Target, an ADP-ribosylglycohydrolase from Levilactobacillus (possibly a single domain): MATPNDDAQTYIRIYAGADGETHVDSNMAPGQTPSAMIIAALALMEHQDGHDLDRADFLQICQTLWDYHQARKDGNPE

Starting antibody Fv: VH: EVQLQQSGPELVKPGASVKMSCKASGYDLTKYYTHWVKQKPGQGLEWIGYIRQDLGIIKYNEKFKGKATLTSDKSSSTAYMELSSLTSEDSAVYYCARISGLGYWGQGTLVTVSA VL: DIVMTQSPATLSVTPGDRVSLSCRASQSILLYLHWYRQKSHESPRLLIKYANALVSGIPSRFSGSGSGSDFTLSINSVEPEDVGVYYCQNTVNPPYTFGSGTKLEIK

Here is the predicted structure of the unmutated complex.
């Protein structure tokens, strides 16, 4: 269930901090934020100019992004 | 089932205009982007622009603004491209395409501009 | 405009060879790259969408890799019907520019 402030404007803000890392700020409940970001990405991709994105395209793109994300974690010099 | 059928070859004089068609079967053309691509004989592919009528979107490669005009008609499920002020540089095969799914290309329309 | 640079311009191979075709974008296009093959006197045929998504009906010997600005189309065992010109295309933002192509020949 949303917080008492859901009747106000709901937001998710994504930005690059001074550290070069991606940061997310939102007034949504933390457990719901990842799903909301995926829904927003779907909406943006469905309206991407010149692209007739279908379900198979989206799932393949997600697979690619997952693999990239895992490679970054495995390759991170610590 | 999805097919794009283009109009036949055109032999035209310099300075004239030509309007070619791209008829879609198996889907509602106005709900998808229709891309147009130029290919001069023995040369590569050049993106002209796209149109999606249900969203009111038309976009042109800057090189083709003023040369190409894209339209479409829902009732006939047909996209059109008109080329104006033809010169020998416009002699090419012109393709229409829908890139979604399996990628669907028309067979091409040959335009020959002859003095 | 994003310039797409393909190499080599021509590749002559023997059936059964593994080949790799290079496509480089002048700036990052993330994963927004399509690959096509055009056989003589035919329309282009879409092989791969979004860098690595093999289109249904395309033989599994074809694969795509890369992201950002450096992309590769691989054919793990070239067959005679693979003769043609291969084009990469930027699909990140208009204009959706094509590379100049790599001509694949069988010797």
């Amino acid at each position: 269930m949303a917080t008492p402030n859901d009747d106000a404007q709901t937001y998710i803000r994504i930005y690059a901090g001074a550290d070069g890392e991606t940061h997310v700020d939102s007034n949504m409940a933390p457990g719901q934020t990842p799903s909301a970001m995926i829904i927003a990405a779907l909406a943006l991709m469905e309206h991407q100019d010149g692209h007739d994105l279908d379900r198979a395209d989206f799932l393949q793109i997600c697979q690619t992004l997952w693999d990239y994300h895992q490679a970054r974690k495995d390759g991170n010099p610590e | 089932e999805v097919q794009l059928q283009q109009s036949g070859p055109e032999l035209v004089k310099p300075g004239a205009s030509v309007k070619m068609s791209c008829k879609a079967s198996g889907y509602d053309l106005t709900k998808y982007y229709t891309h147009w691509v130029k290919q001069k004989p023995g040369q590569g592919l050049e993106w002209i622009g796209y149109i999606r009528q249900d969203l009111g979107i038309i976009k042109y490669n800057e090189k083709f603004k003023g040369k190409a005009t894209l339209t479409s008609d829902k009732s006939s499920s047909t996209a059109y491209m008109e080329l104006s002020s033809l010169t020998s540089e416009d002699s090419a095969v012109y393709y229409c395409a829908r890139i979604s799914g399996l990628g669907y290309w028309g067979q091409g329309t040959l335009v020959t501009v002859s003095a | 405009d994003i310039v797409m640079t393909q190499s080599p311009a021509t590749l002559s191979v023997t059936p059964g060879d593994r080949v790799s075709l290079s496509c480089r974008a002048s700036q990052s296009i993330l994963l927004y790259l399509h690959w096509y093959r055009q056989k003589s006197h035919e329309s282009p045929r879409l092989l791969i969408k979004y860098a690595n998504a093999l289109v249904s009906g395309i033989p599994s010997r074809f694969s795509g890799s890369g992201s950002g600005s450096d992309f590769t189309l691989s054919i793990n065992s070239v067959e005679p019907e693979d003769v043609g010109v291969y084009y990469c295309q930027n699909t990140v933002n208009p204009p959706y520019t094509f590379g100049s192509g790599t001509k694949l020949e069988i010797k």

The site comprised an acidic loop around Asp49, Gly50, His51 and Asp52, and a neighbouring helix bearing Asp57, Gln60, Ile61, Thr64, Leu65 and Tyr68. Initially, the heavy chain (HC) held the loop, while the light chain (LC) reached both loop and helix. Antibody residues are labelled HC or LC and numbered sequentially along each chain; unlabelled residues belong to the target.

All structures and effects on binding were computed, not measured. Each design was compared with the parent, the best design up to that point.

## Design 1

HC H35Y with LC K49Y ranked lower than the parent. No reliable pose emerged. HC His35 had hydrogen-bonded to the Gly50 backbone, and LC Lys49 had formed a salt bridge with Asp57. Tyrosine may have crowded the first site and could not supply the charge at the second.

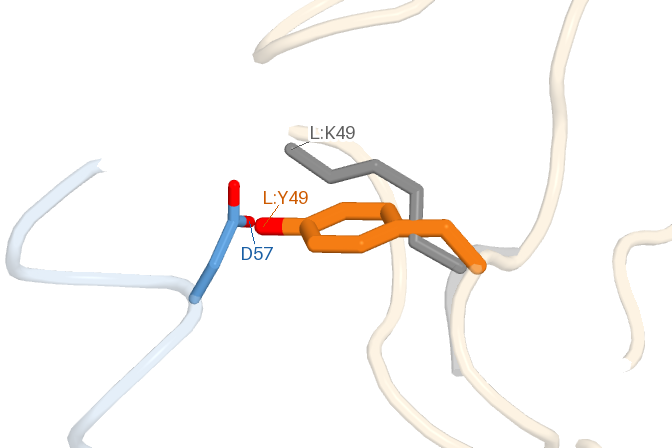
LC K49Y near Asp57, with the variant overlaid on the parent's pose (old side chain gray, new orange, target residues blue). Only one of the repeated predictions is pictured each time, with dashes for its possible hydrogen bonds; the description keeps to bonds found in a majority of the models.

## Design 2

HC G103H and LC L31I were together predicted to be harmless, and the parent was retained. HC position 103 made no stable contact either way. LC Ile31 kept Thr64 and Leu65 but traded Ile61 for Tyr68, apparently an even exchange of hydrophobic packing.

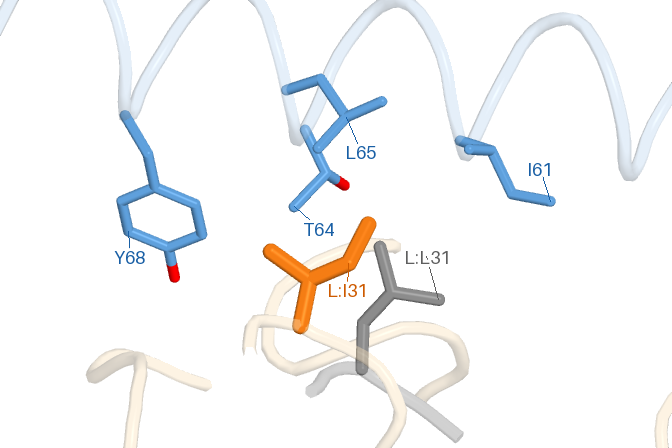
LC L31I with Ile61, Thr64, Leu65 and Tyr68.

## Design 3

Combining LC Y32E, Y50T and N52S gave a lower-ranking design. Its placement was uncertain. Both tyrosines had packed against His51, LC Tyr50 also covering Leu53, Asp57 and Ile61, while LC Asn52 had hydrogen-bonded to Gln60 and Thr64. Shorter side chains, and added negative charge near an acidic loop, plausibly undermined these contacts.

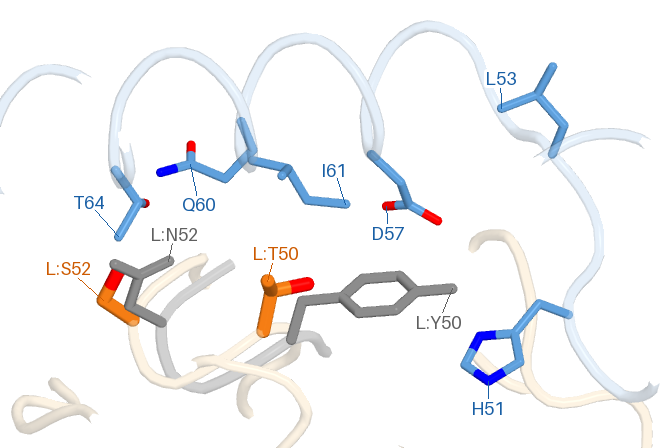
LC Y50T and N52S with His51, Asp57, Gln60, Ile61 and Thr64.

## Design 4

With HC Y32I, LC L30I and LC L31I, the antibody was predicted to bind more tightly and became the parent. LC Ile30 reached Tyr68, where leucine had made no lasting contact, possibly extending the hydrophobic patch. HC Ile32 and LC Ile31 kept their predecessors' partners. In CDR-H3, HC Ser100 and Gly101 gained hydrogen bonds to the Asp52 backbone and Asp57, respectively.

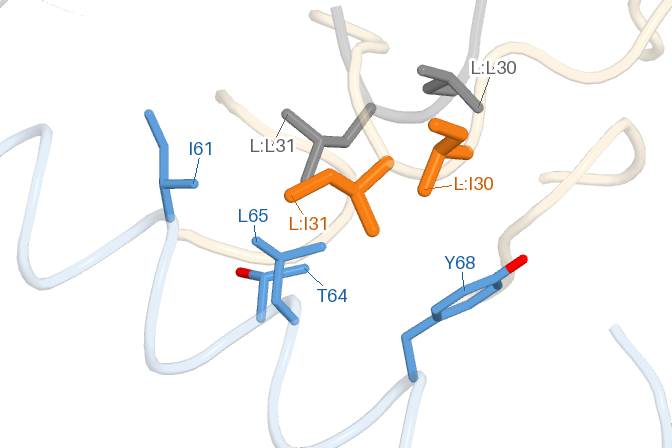
LC L30I and L31I with Ile61, Thr64, Leu65 and Tyr68.

## Design 5

HC S100N, LC Y50I and LC Y96H ranked far lower. The complex could not be modelled with confidence. HC Ser100 and LC Tyr96 had bonded to the backbone of Asp52 and Asp49, respectively, and LC Tyr50 had rested on Ile61, so three anchors were altered at once.

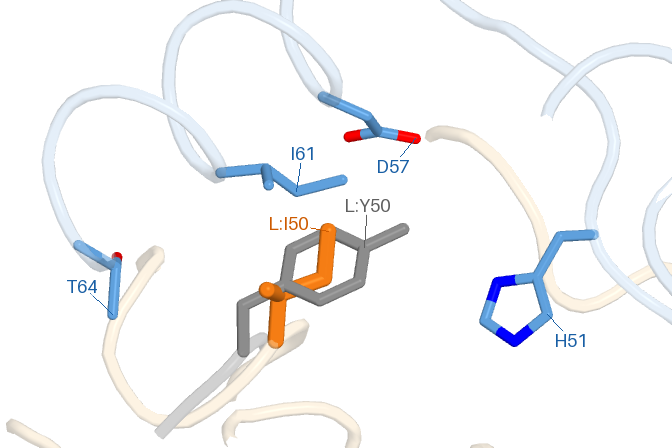
LC Y50I with His51, Asp57, Ile61 and Thr64.

## Design 6

HC Y33F, HC Y50H and LC T91R were predicted to be helpful and were carried forward. HC Phe33 preserved the tyrosine's loop contacts, suggesting that the hydroxyl was dispensable. HC His50 added a hydrogen bond to Asp49, which also gained a salt bridge from HC Lys59. LC Arg91 newly packed against His51 and bonded to the Gly50 backbone. This firmer polar hold on the loop may have outweighed losing the two CDR-H3 bonds gained earlier.

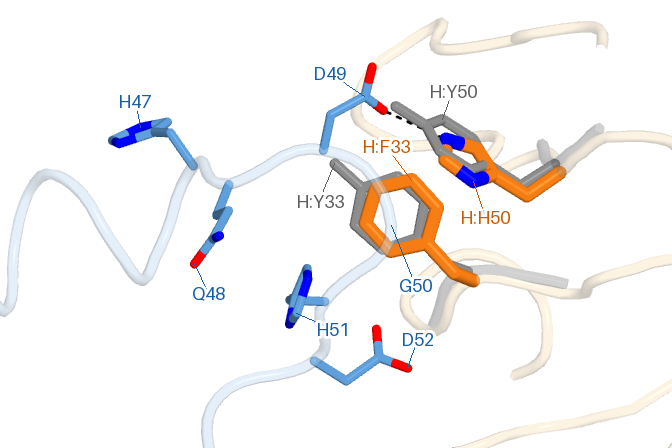
HC Y33F and Y50H with the loop from His47 to Asp52.

## Design 7

HC G103H, LC A51I and LC V92I ranked higher, giving a new parent. LC Ile51 packed against Thr64, which the smaller alanine had not engaged. LC Ile92 only grazed the loop, and HC His103 had no steady partner. Elsewhere, HC Arg52 formed a salt bridge with Asp52, HC Leu55 met His47, and HC Ser100 regained its bond, although LC Asn52 lost one to Thr64.

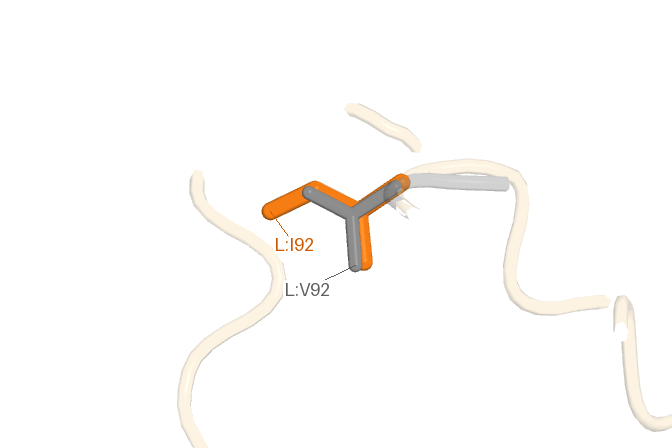
LC V92I, with no target residue close enough to be drawn.

## Design 8

Tighter binding was predicted for HC I32S with HC I99L, and both were kept. In CDR-H1, HC Ser32 replaced packing against Asp52 with a hydrogen bond, and a small hydroxyl plausibly suited the carboxylate better than a hydrocarbon did. HC position 99 remained out of steady contact, though an indirect contribution was possible. HC His50 and Ser100 each lost a hydrogen bond.

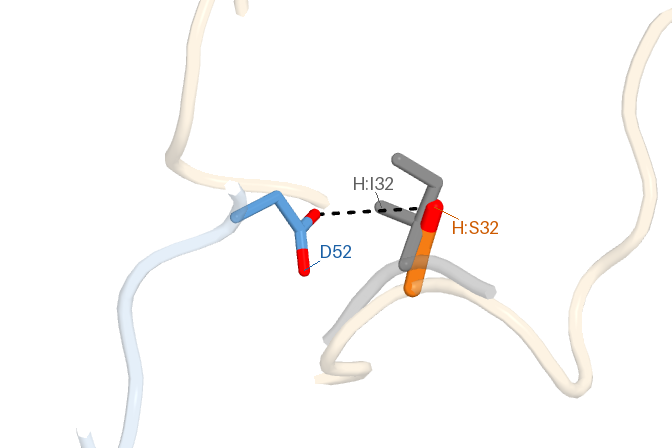
HC I32S beside Asp52.

## Design 9

HC L55F, HC G101R and LC Y50I were predicted to be very harmful. HC Phe55 added contact with Glu46, and HC Arg101 formed a salt bridge with Asp54. However, the backbone bond from HC Gly101 to Asp57 disappeared, and LC Ile50 reached Thr64 but lacked the tyrosine's packing against Asp57 and Gln60. The new contacts apparently could not compensate.

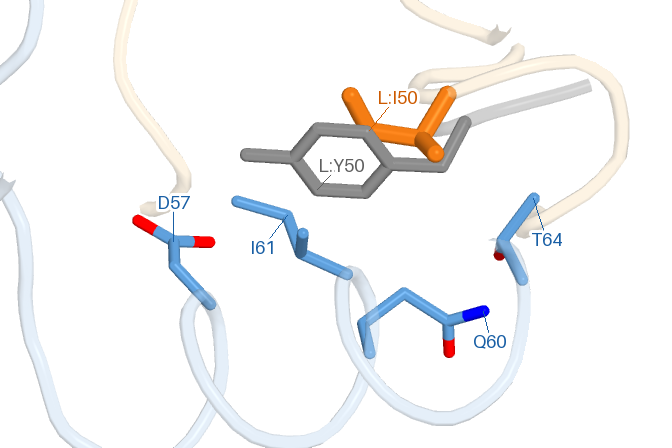
LC Y50I with Asp57, Gln60, Ile61 and Thr64.

## Design 10

A design carrying HC S32Y, HC H50Y and LC Y96W was predicted to bind more weakly. HC Tyr50 preserved the histidine's contacts, but HC Tyr32 only packed against Asp52, and LC Trp96 lost the tyrosine's hydrogen bonds to Asp49 and His51. HC His35 and LC Arg91 also lost their bonds to Gly50, perhaps because larger rings displaced the loop.

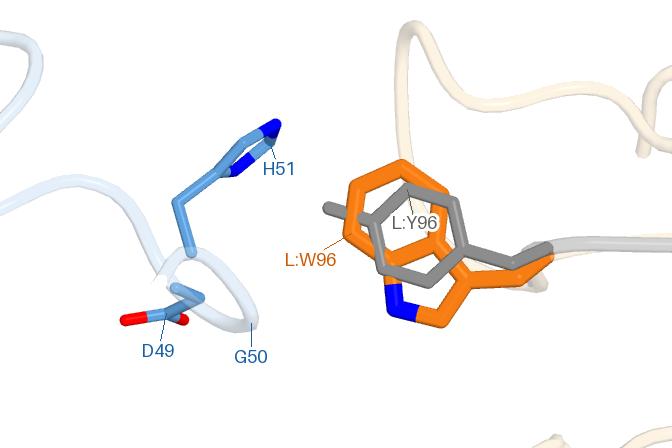
LC Y96W with Asp49, Gly50 and His51.

## Design 11

HC F33Y, I57R and R98K left the ranking essentially unchanged and were not adopted. HC Arg57 bonded to the His47 backbone, which isoleucine had only brushed, while HC Tyr33 kept most loop contacts and HC Lys98 stayed marginal to Asp52. An extra bond at the edge of the site thus came with no net gain.

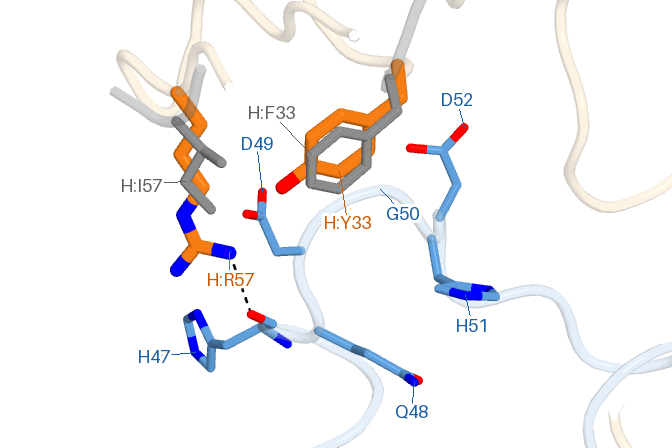
HC F33Y and I57R with the loop from His47 to Asp52.

## Design 12

HC S32Y, HC G101P and LC I31D ranked much lower. The antibody adopted a different pose, with LC Asp31 paired to Arg55 where isoleucine had covered Ile61, Thor64, Leu65 and Tyr68. A charge probably suited that largely nonpolar patch poorly. The bonds from HC Ser32 to Asp52 and HC Gly101 to Asp57 were also lost.

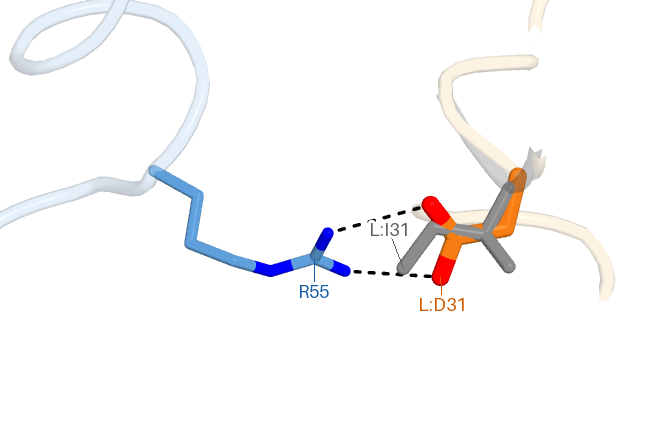
LC I31D near Arg55, with the parent overlaid on the new pose.

## Design 13

Much weaker binding was predicted for HC G101P with LC R91T. Neither new residue held a stable contact. Proline lacks the backbone NH with which glycine could bond to Asp57, and threonine lost the arginine's hold on Gly50 and His51. The HC Lys59 salt bridge to Asp49 also disappeared.

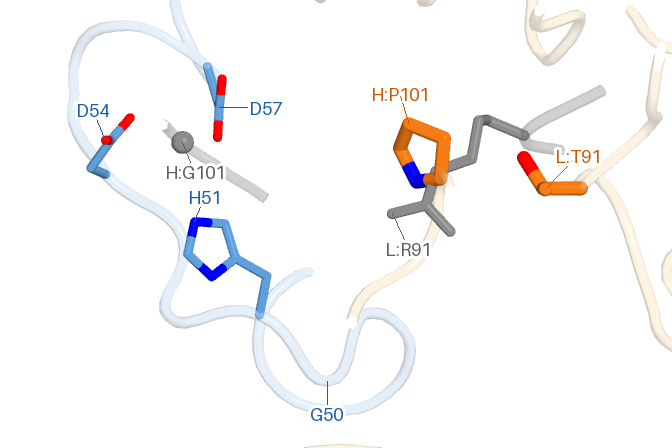
LC R91T and HC G101P with Gly50, His51, Asp54 and Asp57.

## Design 14

LC I30A, R91L and Y96F were predicted to be strongly harmful. LC Ala30 no longer reached Tyr68, and LC Leu91 retained only its backbone bond to His51. LC Phe96 still packed against Gly50 but, lacking a hydroxyl, bonded to neither Asp49 nor His51. The loop appeared to need polar partners here.

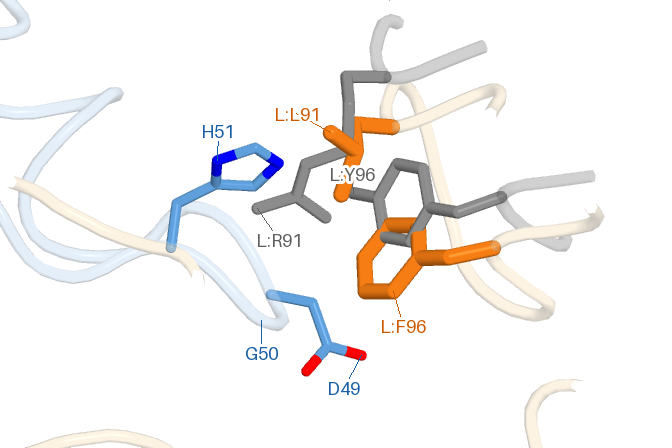
LC Y96F and R91L with Asp49, Gly50 and His51.

## Design 15

LC Y32M, Y50M and I92V ranked far below the parent. No dependable pose was obtained. Both tyrosines had packed against Ile61, LC Tyr50 also against Asp57 and Gln60, and flexible methionines may have been poor substitutes for flat rings. LC Ile92 had scarcely contacted Gln48.

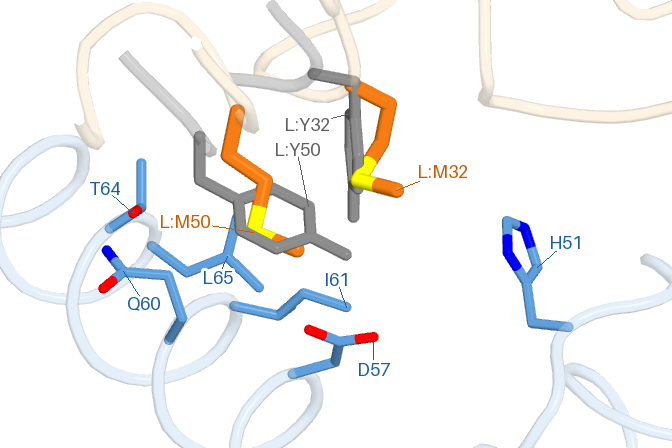
LC Y50M and Y32M with His51, Asp57, Gln60 and Ile61.

## Design 16

With LC I30V, Y50W and Y96W, the antibody was predicted to bind more weakly. LC Val30 and Trp50 kept their predecessors' helix contacts, whereas LC Trp96 again packed against the loop without hydrogen bonding. HC Ser32 and Gly101 lost their bonds too, so preserved packing seemed insufficient.

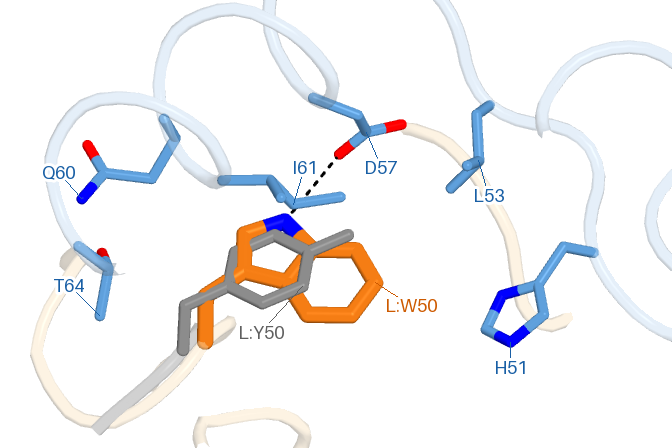
LC Y50W with His51, Asp57, Gln60 and Ile61.

## Design 17

HC L55P, LC R91Y and LC Y96N ranked lower. LC Tyr91 reproduced the arginine's contacts, but LC Asn96, probably too short, lost the loop, and HC Pro55 largely withdrew from His47. Asp52 lost its links to HC Ser32 and Arg52 while gaining one to HC Ser100.

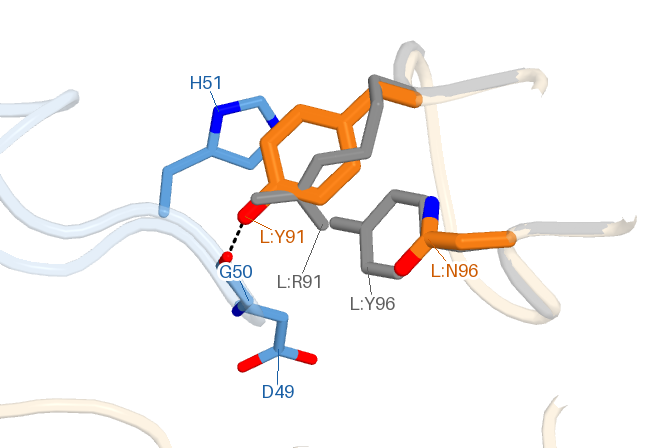
LC R91Y and Y96N with Asp49, Gly50 and His51.

## Final design and target preferences

Design 8 was the best overall, ranking far above the start with a confidently predicted interface. It carried HC Y32S, Y33F, Y50H, I99L and G103H, and LC L30I, L31I, A51I, T91R and V92I.

Its sequence: VH: EVQLQQSGPELVKPGASVKMSCKASGYDLTKSFTHWVKQKPGQGLEWIGHIRQDLGIIKYNEKFKGKATLTSDKSSSTAYMELSSLTSEDSAVYYCARLSGLHYWGQGTLVTVSA VL: DIVMTQSPATLSVTPGDRVSLSCRASQSIIIYLHWYRQKSHESPRLLIKYINALVSGIPSRFSGSGSGSDFTLSINSVEPEDVGVYYCQNRINPPYTFGSGTKLEIK

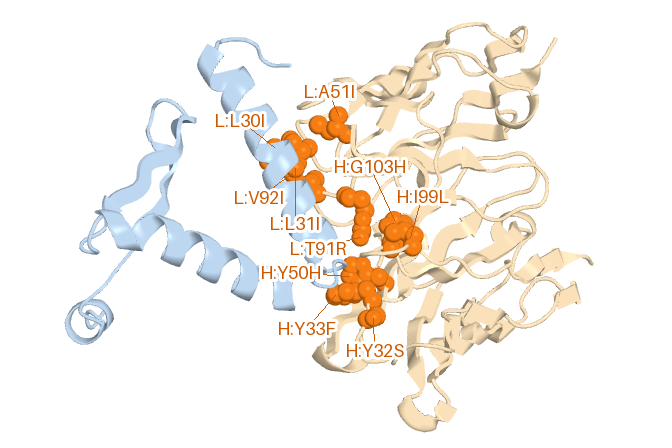
The final complex, with the target pale blue, the antibody pale orange and side chains differing from the start as orange spheres.

Changes were always made in groups, so individual preferences remained inferences. At the acidic loop, the predictions favored an aromatic ring at HC 33 surrounded by polar partners: HC Ser32, Arg52 and Ser100 for Asp52, HC Lys59 for Asp49, and HC His35, HC His50, LC Arg91 and LC Tyr96 for the backbone from Asp49 to His51. Along the helix, they favored HC Gly101 and LC Lys49 at Asp57, tyrosines at LC 32 and 50 over Ile61, and isoleucines at LC 30, 31 and 51 against the patch formed by Thr64, Leu65 and Tyr68.

They argued against added bulk near Gly50, acidic residues at LC 31 or 32, and trading established hydrogen bonds for packing or peripheral contacts. Every design that replaced LC Tyr50, LC Tyr96, HC Gly101 or, once introduced, LC Arg91 ranked lower.